Reading a nanobody's interface with non-histone chromosomal protein 6

Our target is non-histone chromosomal protein 6 from fungi, a small protein that binds and bends DNA. The site is a mostly helical surface with a loop beside it, mixing positive charges, a few acids and some exposed greasy and aromatic side chains.

Target sequence: MPKAAKGKSGKVEKRRGKKDPNAPKRGLSAYMFFANEQRENVREENPGVSFGQVGKILGERWKALSDKQRAPYEAKAAADKKRYEDEKQAYNAQADGDEEESS

The binder is a nanobody, numbered sequentially along the chain shown. It is the first working design.

Starting binder sequence: QVQLQESGGGLVQPGGSLRLSCAASGLSVEIYLMGWFRQAPGKEREFVAMIEGGRGYTDYADSVKGRFTISRDNGKNTVYLQMDSLKPEDTAVYYCAALEWDPDAPGGGYRVYSWGQGTQVTVSS

The predicted pose of the binder on its target:
């Protein structure tokens, strides 16, 4: 999200989250959780396959899952989204409280 | 609020070397697919290299295999592109990219979620 710029003497803006290594990290999708969990199995079961073939196999396996089989990954994604939102709220509240830093 | 910032570009002679860096915030380079693309004047942006999350499997465009090496430093949340044996045809703006697996892409491919601003690499005598 864009952040309002501030122009004031001595302390100015820099956007806190722009290059901040401590900025909250976005959450993963359900498919990303599935892909990260299954990627090594796909490579072990299919030695020597290319990056594109790994992606194809993962996508096919994901689409073949039932809703019940997807539910654990959807739960992980929902929890990670909440983790991200909580961290973002805390980070923004800390940034607002430290608004005056510039040097 | 994902930000990718490249650095390390410049002017170099043929046969020389450069190392590009991409500092990330708002995502984890250990988890996401990270890559480098380049765009020469008048050409489409093209794939150069990528590194997967986890164990760090890599892939390269044929034109750079054996000369370029992608790597990452998870502690600094940074991806690198080591470019050796540079040629004039490597001249381009180089972009860092964060990619996501996309099960709806043809062949189970991926899409670019975020681009960096780019850093110029010029290989000229």
């Amino acid at each position: 999200m864009p952040k309002a710029a501030k122009g004031k003497s001595g302390k100015v803006e820099k956007r806190r989250g722009k290059k901040d290594p401590n900025a909250p990290k976005r959450g993963l999708s359900a498919y990303m959780f599935f892909a990260n969990e299954q990627r090594e199995n796909v490579r072990e079961e299919n030695p020597g396959v290319s990056f594109g073939q790994v992606g194809k196999i993962l996508g096919e396996r994901w689409k073949a899952l039932s809703d019940k089989q997807r539910a654990p990954y959807e739960a992980k994604a929902a929890a990670d989204k909440k983790r991200y939102e909580d961290e973002k709220q805390a980070y923004n509240a800390q940034a607002d409280g430290d608004e005056e830093e510039s040097s | 609020q994902v930000q990718l910032q490249e650095s390390g570009g410049g002017l170099v002679q043929p046969g020389g070397s450069l190392r590009l860096s991409c500092a990330a915030s708002g995502l984890s380079v250990e988890i996401y697919l990270m890559g480098w693309f380049r765009q020469a004047p008048g050409k489409e942006r093209e794939f150069v290299a990528m590194i997967e999350g986890g164990r760090g499997y890599t892939d390269y465009a044929d034109s750079v295999k054996g000369r370029f090496t992608i790597s990452r430093d998870n502690g600094k949340n940074t991806v690198y592109l080591q470019m050796d044996s540079l040629k004039p045809e490597d001249t381009a703006v180089y972009y860092c990219a964060a990619l996501e697996w996309d099960p709806d892409a043809p062949g189970g491919g991926y899409r670019v979620y975020s681009w960096g601003q780019g850093t110029q690499v010029t290989v000229s005598s």

On the target, Arg39, Glu40 and Arg43 form a charged patch near Phe51, while Tyr31, Ala35, Val54, Gly55 and Leu58 offer a more nonpolar surface. Arg26 and Leu28 lie in the loop. Structures and outcomes alike are computed by a model that judges its own predicted interfaces; nothing here was measured at the bench.

Is the variant with leucine 27 to tryptophan, glutamate 52 to aspartate and tyrosine 57 to glutamine going to bind the target worse?
Prediction: No, about equally, so the working design stays. In CDR2, Glu52 pairs with target Arg39 and Arg43 and touches Phe51; Asp52 keeps only Arg39. Gln57 still meets Arg43, now with a hydrogen bond, and Trp27 in CDR1 reaches Arg26. Perhaps the shorter acid's loss is offset by the other two.

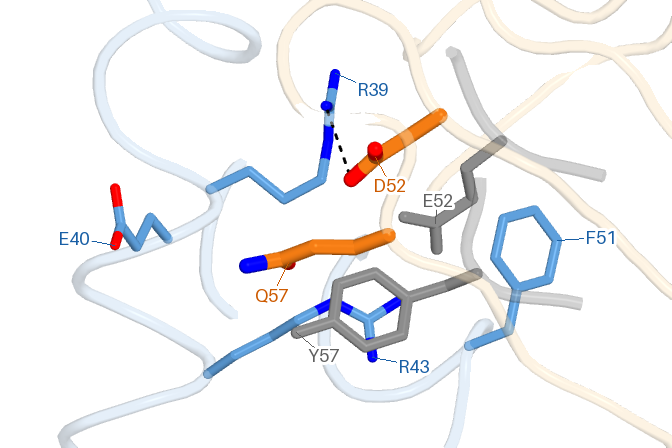
Glutamate 52 to aspartate and tyrosine 57 to glutamine, old side chains gray and new ones orange, near target Arg39, Glu40, Arg43 and Phe51 in blue. Dashes in these pictures mark polar contacts in a single prediction; the text goes by what most predictions agree on, which may be fewer bonds.

Does tyrosine 113 to tryptophan, in CDR3, compromise recognition of the target?
Prediction: No, recognition is unaffected, and the edit is not kept. Tyr113 lies against target Arg26 and hydrogen-bonds to it; Trp113 keeps the contact but not the bond. The larger aromatic surface may make up the difference.

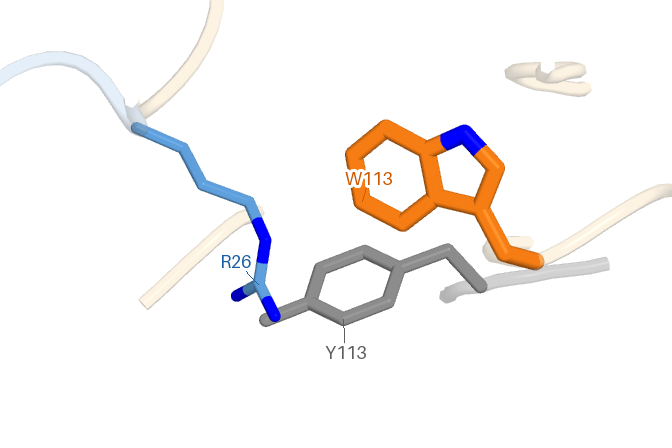
Tyrosine 113 to tryptophan, beside target Arg26.

Does combining isoleucine 31 to methionine, aspartate 104 to glycine and tyrosine 110 to phenylalanine improve binding, or is it a liability?
Prediction: Neither; it's neutral, and the working design is unchanged. Met31 in CDR1 stays against target Leu28, and its backbone now hydrogen-bonds to Asn36. In CDR3, Gly104 gives up a salt bridge with Lys63, while Phe110 keeps its place on Phe51. The gain and the loss may roughly cancel.

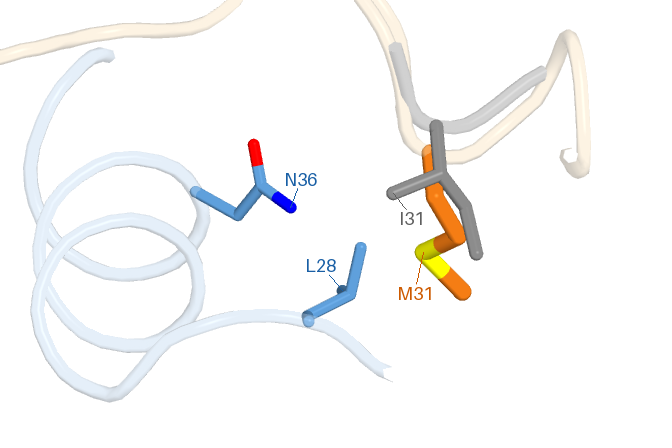
Isoleucine 31 to methionine, near target Leu28 and Asn36.

Is the arginine 55 to asparagine variant a stronger binder than the working design?
Prediction: No, equivalent, so arginine remains. Arg55 in CDR2 forms a salt bridge with target Glu40, which Asn55 only grazes. Elsewhere, the binder's Tyr110 picks up a contact with Gly52. Asparagine is neutral, so it loses the attraction without adding any repulsion, which may be why the cost is small.

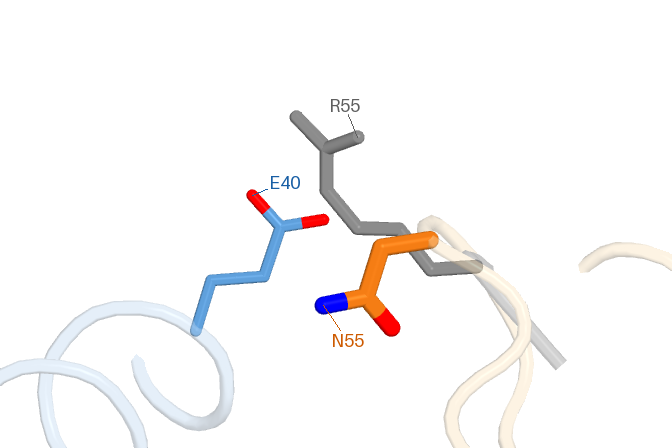
Arginine 55 to asparagine, near target Glu40.

Is the glycine 26 to arginine variant going to bind the target worse?
Prediction: No, about equally; glycine stays. This CDR1 position shares a backbone-to-backbone hydrogen bond with the target's own Arg26, and that survives. The new side chain also hydrogen-bonds to the backbone of Gly17 and touches Ala23. Those gains may be offset by placing a positive charge near a lysine-rich stretch.

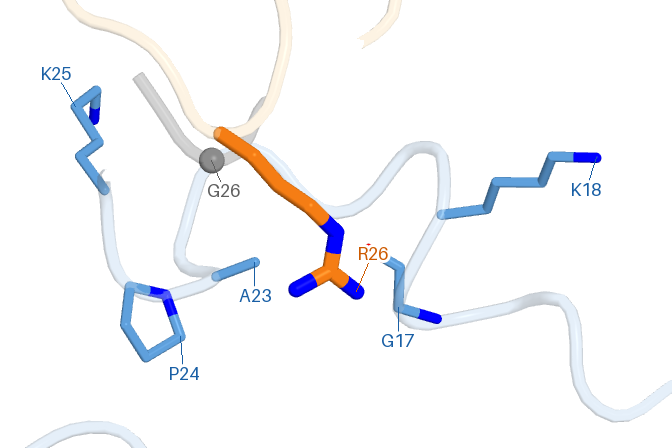
Glycine 26 to arginine, near target Gly17, Lys18, Ala23, Pro24 and Lys25.

Does isoleucine 31 to threonine, this time alone, compromise recognition?
Prediction: No, recognition is unaffected, and isoleucine stays. Thr31 still touches target Leu28, and its backbone hydrogen-bonds to Asn36, as methionine's did. Threonine is smaller and more polar, which may weaken the greasy contact enough to cancel the added bond.

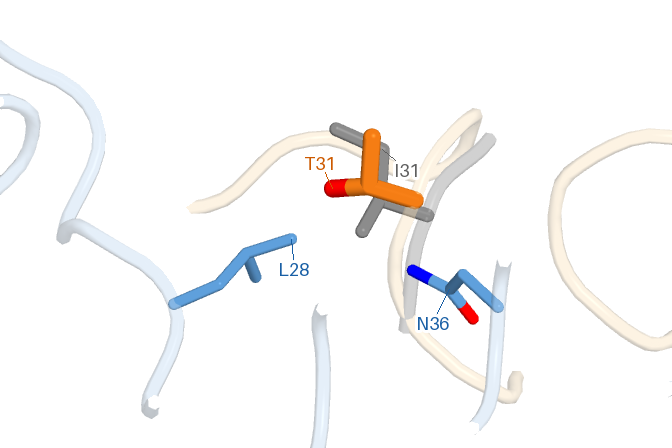
Isoleucine 31 to threonine, near target Leu28 and Asn36.

Does serine 28 to tryptophan, in CDR1, improve binding, or is it a liability?
Prediction: Neither; it's neutral, and serine is retained. Both residues rest against target Lys25. Tryptophan is far larger but finds no additional partner, so its bulk probably adds little.

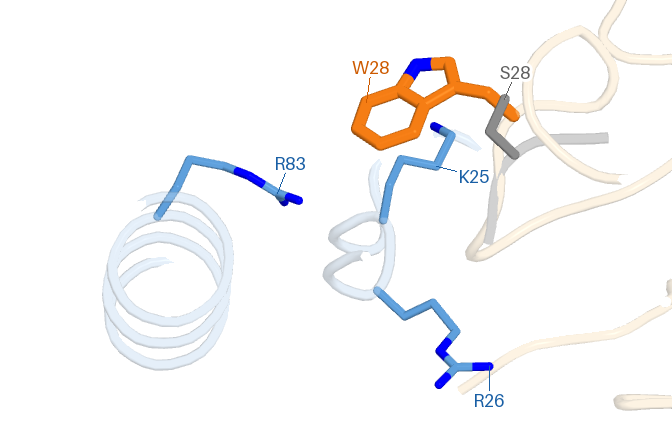
Serine 28 to tryptophan, near target Lys25, Arg26 and Arg83.

Is the variant with isoleucine 31 to tyrosine and tyrosine 113 to aspartate a stronger binder than the working design?
Prediction: Yes, stronger, and both edits are carried forward. Tyr31 holds the contact with target Leu28 and gains the backbone hydrogen bond to Asn36, though that bond brought no gain with methionine or threonine. Asp113 replaces a hydrogen bond to Arg26 with a salt bridge. Opposite charges plausibly help here, but the two edits were not separated.

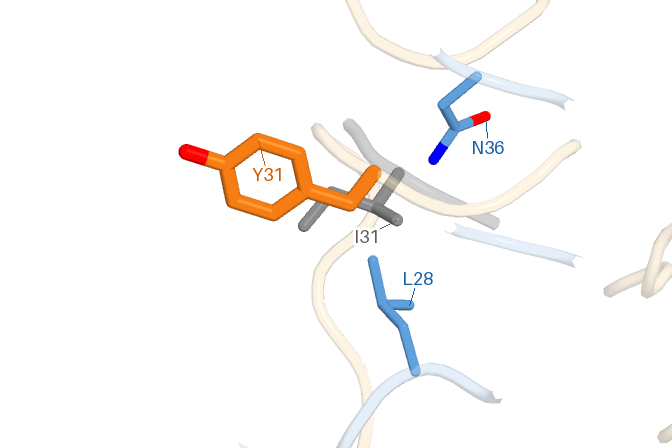
Isoleucine 31 to tyrosine, near target Leu28 and Asn36.

Is the glutamate 100 to lysine variant going to bind the target worse?
Prediction: Yes, worse, so glutamate stays. In the current working design, Glu100 in CDR3 only grazes target Arg26 and Met32. Lys100 cannot be placed with confidence, so its contacts are unknown. A likely reason is that it sets a positive charge near Arg26.

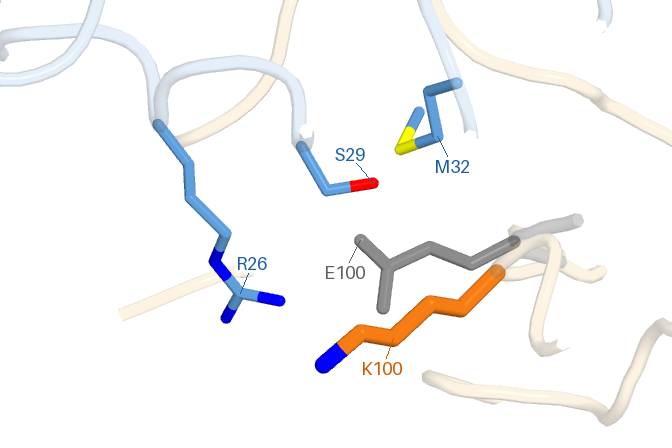
Glutamate 100 to lysine, near target Arg26, Ser29 and Met32.

Does pairing arginine 55 to aspartate with aspartate 113 to serine compromise recognition?
Prediction: Yes, recognition is badly compromised, and neither edit is kept. Arg55 pairs with target Glu40 and Asp113 with Arg26; the model places neither replacement reliably. Asparagine at 55 was tolerated, so the trouble may include aspartate's negative charge facing Glu40, along with the lost charge at 113. The shares cannot be divided.

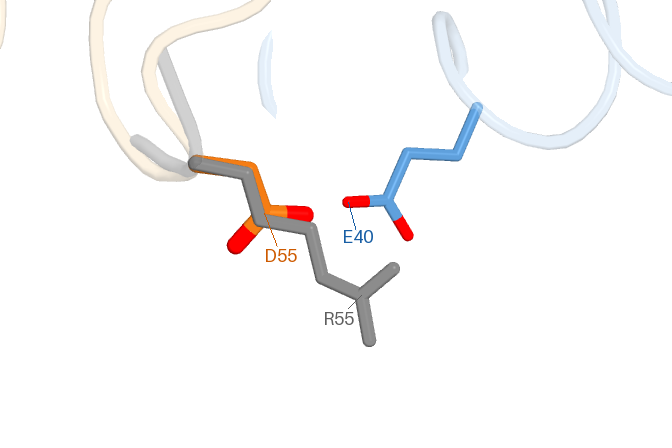
Arginine 55 to aspartate, laid onto the earlier design's pose, near target Glu40.

Does alanine 105 to proline, in CDR3, improve binding, or is it a liability?
Prediction: It improves binding, and proline joins the working design. Neither residue has a steady contact with the target. Elsewhere, Glu100 regains a salt bridge with Arg26, while the binder's Tyr32 lets go of Met32. The restored charge pair may contribute, but the contacts do not fully explain the gain.

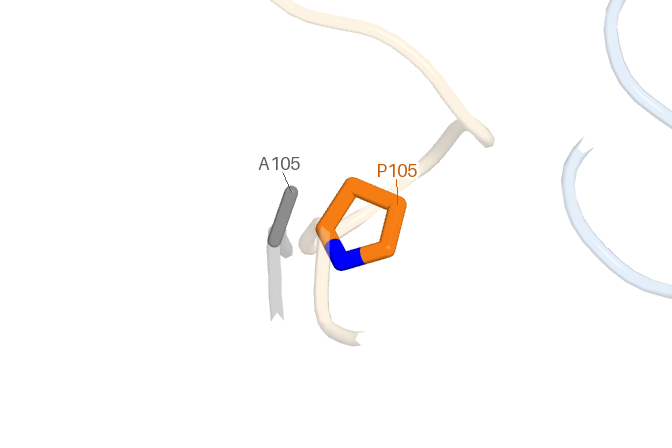
Alanine 105 to proline, with no target residue close enough to be drawn.

Is the variant with glutamate 30 to arginine, tryptophan 101 to tyrosine and tyrosine 110 to leucine a stronger binder than the working design?
Prediction: Yes, stronger, and all three edits are adopted. Arg30 touches nothing steadily, as Glu30 did. Tyr101 keeps target Tyr31, Ala35, Val54, Gly55 and Leu58 but gives up Met32 and Phe51. Leu110 still covers Phe51, a sensible nonpolar match. Several contacts elsewhere vanish, including the Asn36 hydrogen bond, so the contacts leave the gain largely unexplained.

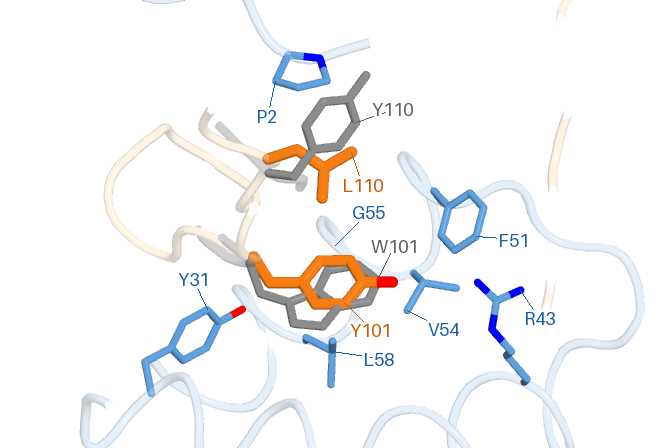
Tryptophan 101 to tyrosine and tyrosine 110 to leucine, near target Pro2, Tyr31, Arg43, Phe51, Val54, Gly55 and Leu58.

Is the variant with tyrosine 57 to serine and tyrosine 101 back to tryptophan going to bind the target worse?
Prediction: Yes, much worse, so both tyrosines stay. Tyr57 leans on target Arg43, and Tyr101 covers the nonpolar patch; neither replacement is placed with confidence. Serine is too small to replace tyrosine's surface, a possible cause. Tryptophan 101 served in earlier working designs, so it is not a misfit in every setting.

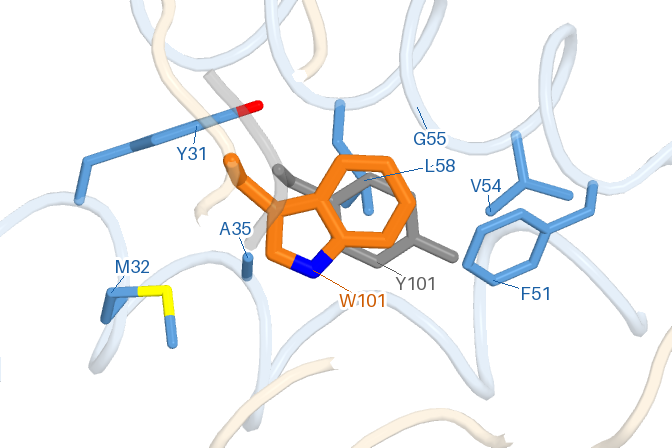
Tyrosine 101 to tryptophan, near target Tyr31, Met32, Ala35, Phe51, Val54, Gly55 and Leu58.

Does glutamate 100 to valine compromise recognition?
Prediction: No, recognition improves, and valine is carried forward. Glu100 now sits against target Met32, and Val100 does the same. A nonpolar side chain probably suits methionine better than a charged one. Gln3, in the framework, also regains its contact with Lys18.

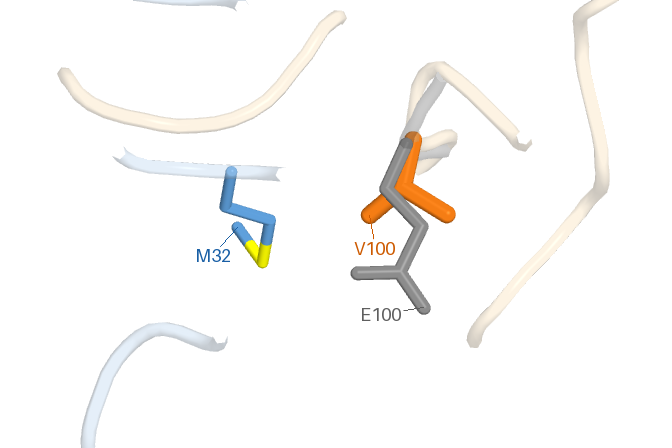
Glutamate 100 to valine, near target Met32.

Does combining glycine 53 to alanine, glycine 54 to isoleucine and tyrosine 57 to arginine improve binding, or is it a liability?
Prediction: It's a liability, and none of the three is kept. Ala53 retains its backbone hydrogen bond to target Arg39, and Ile54 touches Asn36. Arg57 gains a salt bridge with Glu40 but loses Phe51 and crowds Arg43, where like charges may repel.

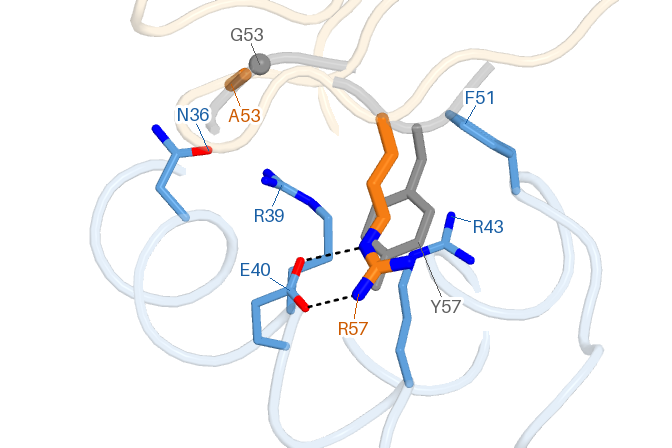
Tyrosine 57 to arginine and glycine 53 to alanine, near target Asn36, Arg39, Glu40, Arg43 and Phe51.

Leave glycine 54 alone: is the variant with only glycine 53 to alanine and tyrosine 57 to arginine a stronger binder than the working design?
Prediction: No, weaker, so the working design stands. The contacts at 53 and 57 match the previous design's, including the closeness of Arg57 to target Arg43. Isoleucine 54 is therefore not needed for a loss, and like charge remains a plausible cause.

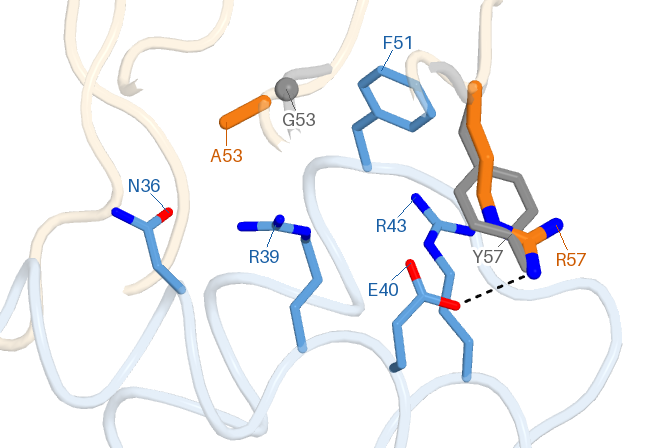
Tyrosine 57 to arginine and glycine 53 to alanine, without the edit at 54, near target Asn36, Arg39, Glu40, Arg43 and Phe51.

Is glycine 54 to isoleucine, by itself, going to make the design bind worse?
Prediction: Yes, worse, and glycine stays. Ile54 merely brushes target Arg39 and Glu40, while neighboring Gly53 loses its backbone hydrogen bond to Arg39. A bulky nonpolar side chain probably gains little beside two charged ones.

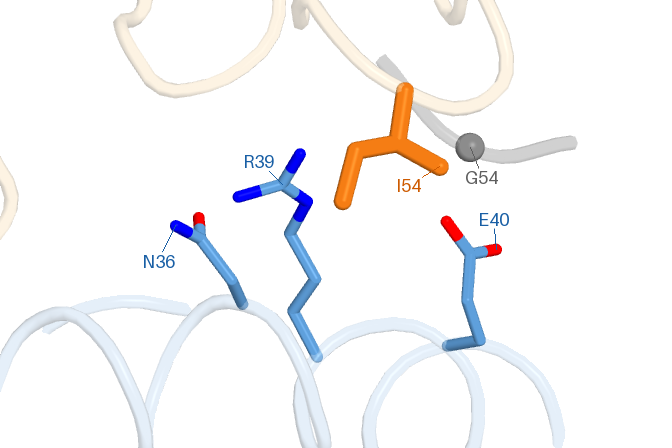
Glycine 54 to isoleucine, near target Asn36, Arg39 and Glu40.

Does pairing glutamate 52 to glycine with tyrosine 57 to tryptophan compromise recognition?
Prediction: Yes, recognition is badly compromised, and both edits are dropped. Glu52 forms salt bridges with target Arg39 and Arg43, and Tyr57 touches Arg43 and Phe51; neither replacement is confidently placed. Glycine has no charge to offer the arginines, a likely contributor, though the edits were not tested apart.

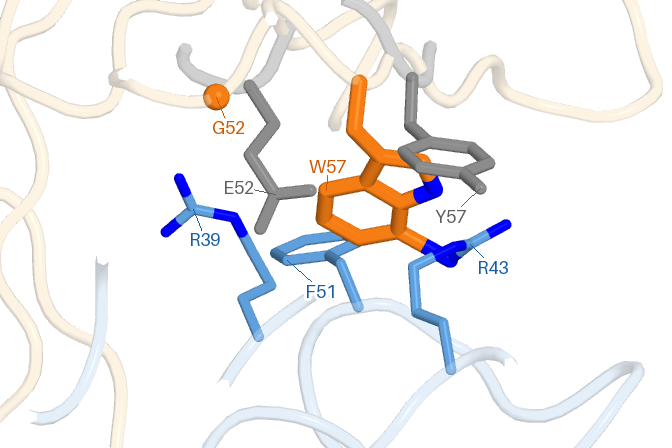
Tyrosine 57 to tryptophan and glutamate 52 to glycine, near target Arg39, Arg43 and Phe51.

The best design overall is therefore the one that gained valine 100, carrying tyrosine 31, aspartate 113, proline 105, arginine 30, tyrosine 101 and leucine 110 as well. It is predicted to be far better than the start, with moderate confidence in its interface.

Best binder sequence: QVQLQESGGGLVQPGGSLRLSCAASGLSVRYYLMGWFRQAPGKEREFVAMIEGGRGYTDYADSVKGRFTISRDNGKNTVYLQMDSLKPEDTAVYYCAALVYDPDPPGGGLRVDSWGQGTQVTVSS

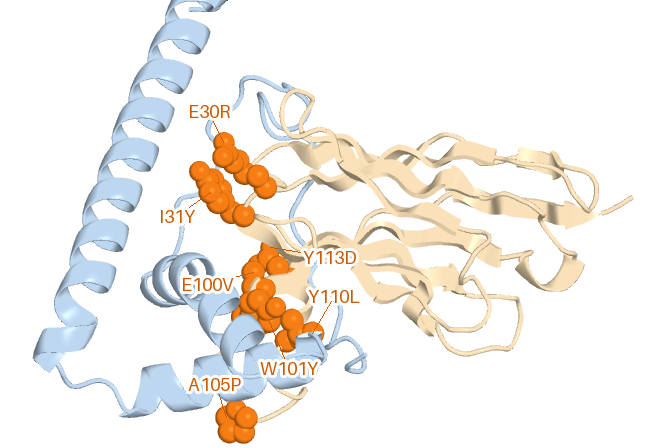
The whole complex, target pale blue and binder pale orange, with side chains that differ from the start shown as orange spheres.

So what does this target want from a binder? The predictions favor an acid at 52 facing Arg39 and Arg43, with glycine at 53 and 54 beside it. They favor arginine at 55 near Glu40; asparagine is tolerated, and aspartate is suspect. Tyrosine at 57 is the safest choice seen, though its replacements always came with other edits. In CDR3, they favor a small nonpolar residue at 100 against Met32, an aromatic at 101 over the nonpolar patch, and a nonpolar or aromatic residue at 110 on Phe51. An acid at 113 suits Arg26, though its benefit was never isolated from tyrosine 31. What to avoid is positive charge at 100 or bulk at 54, with arginine at 57 a probable addition to that list.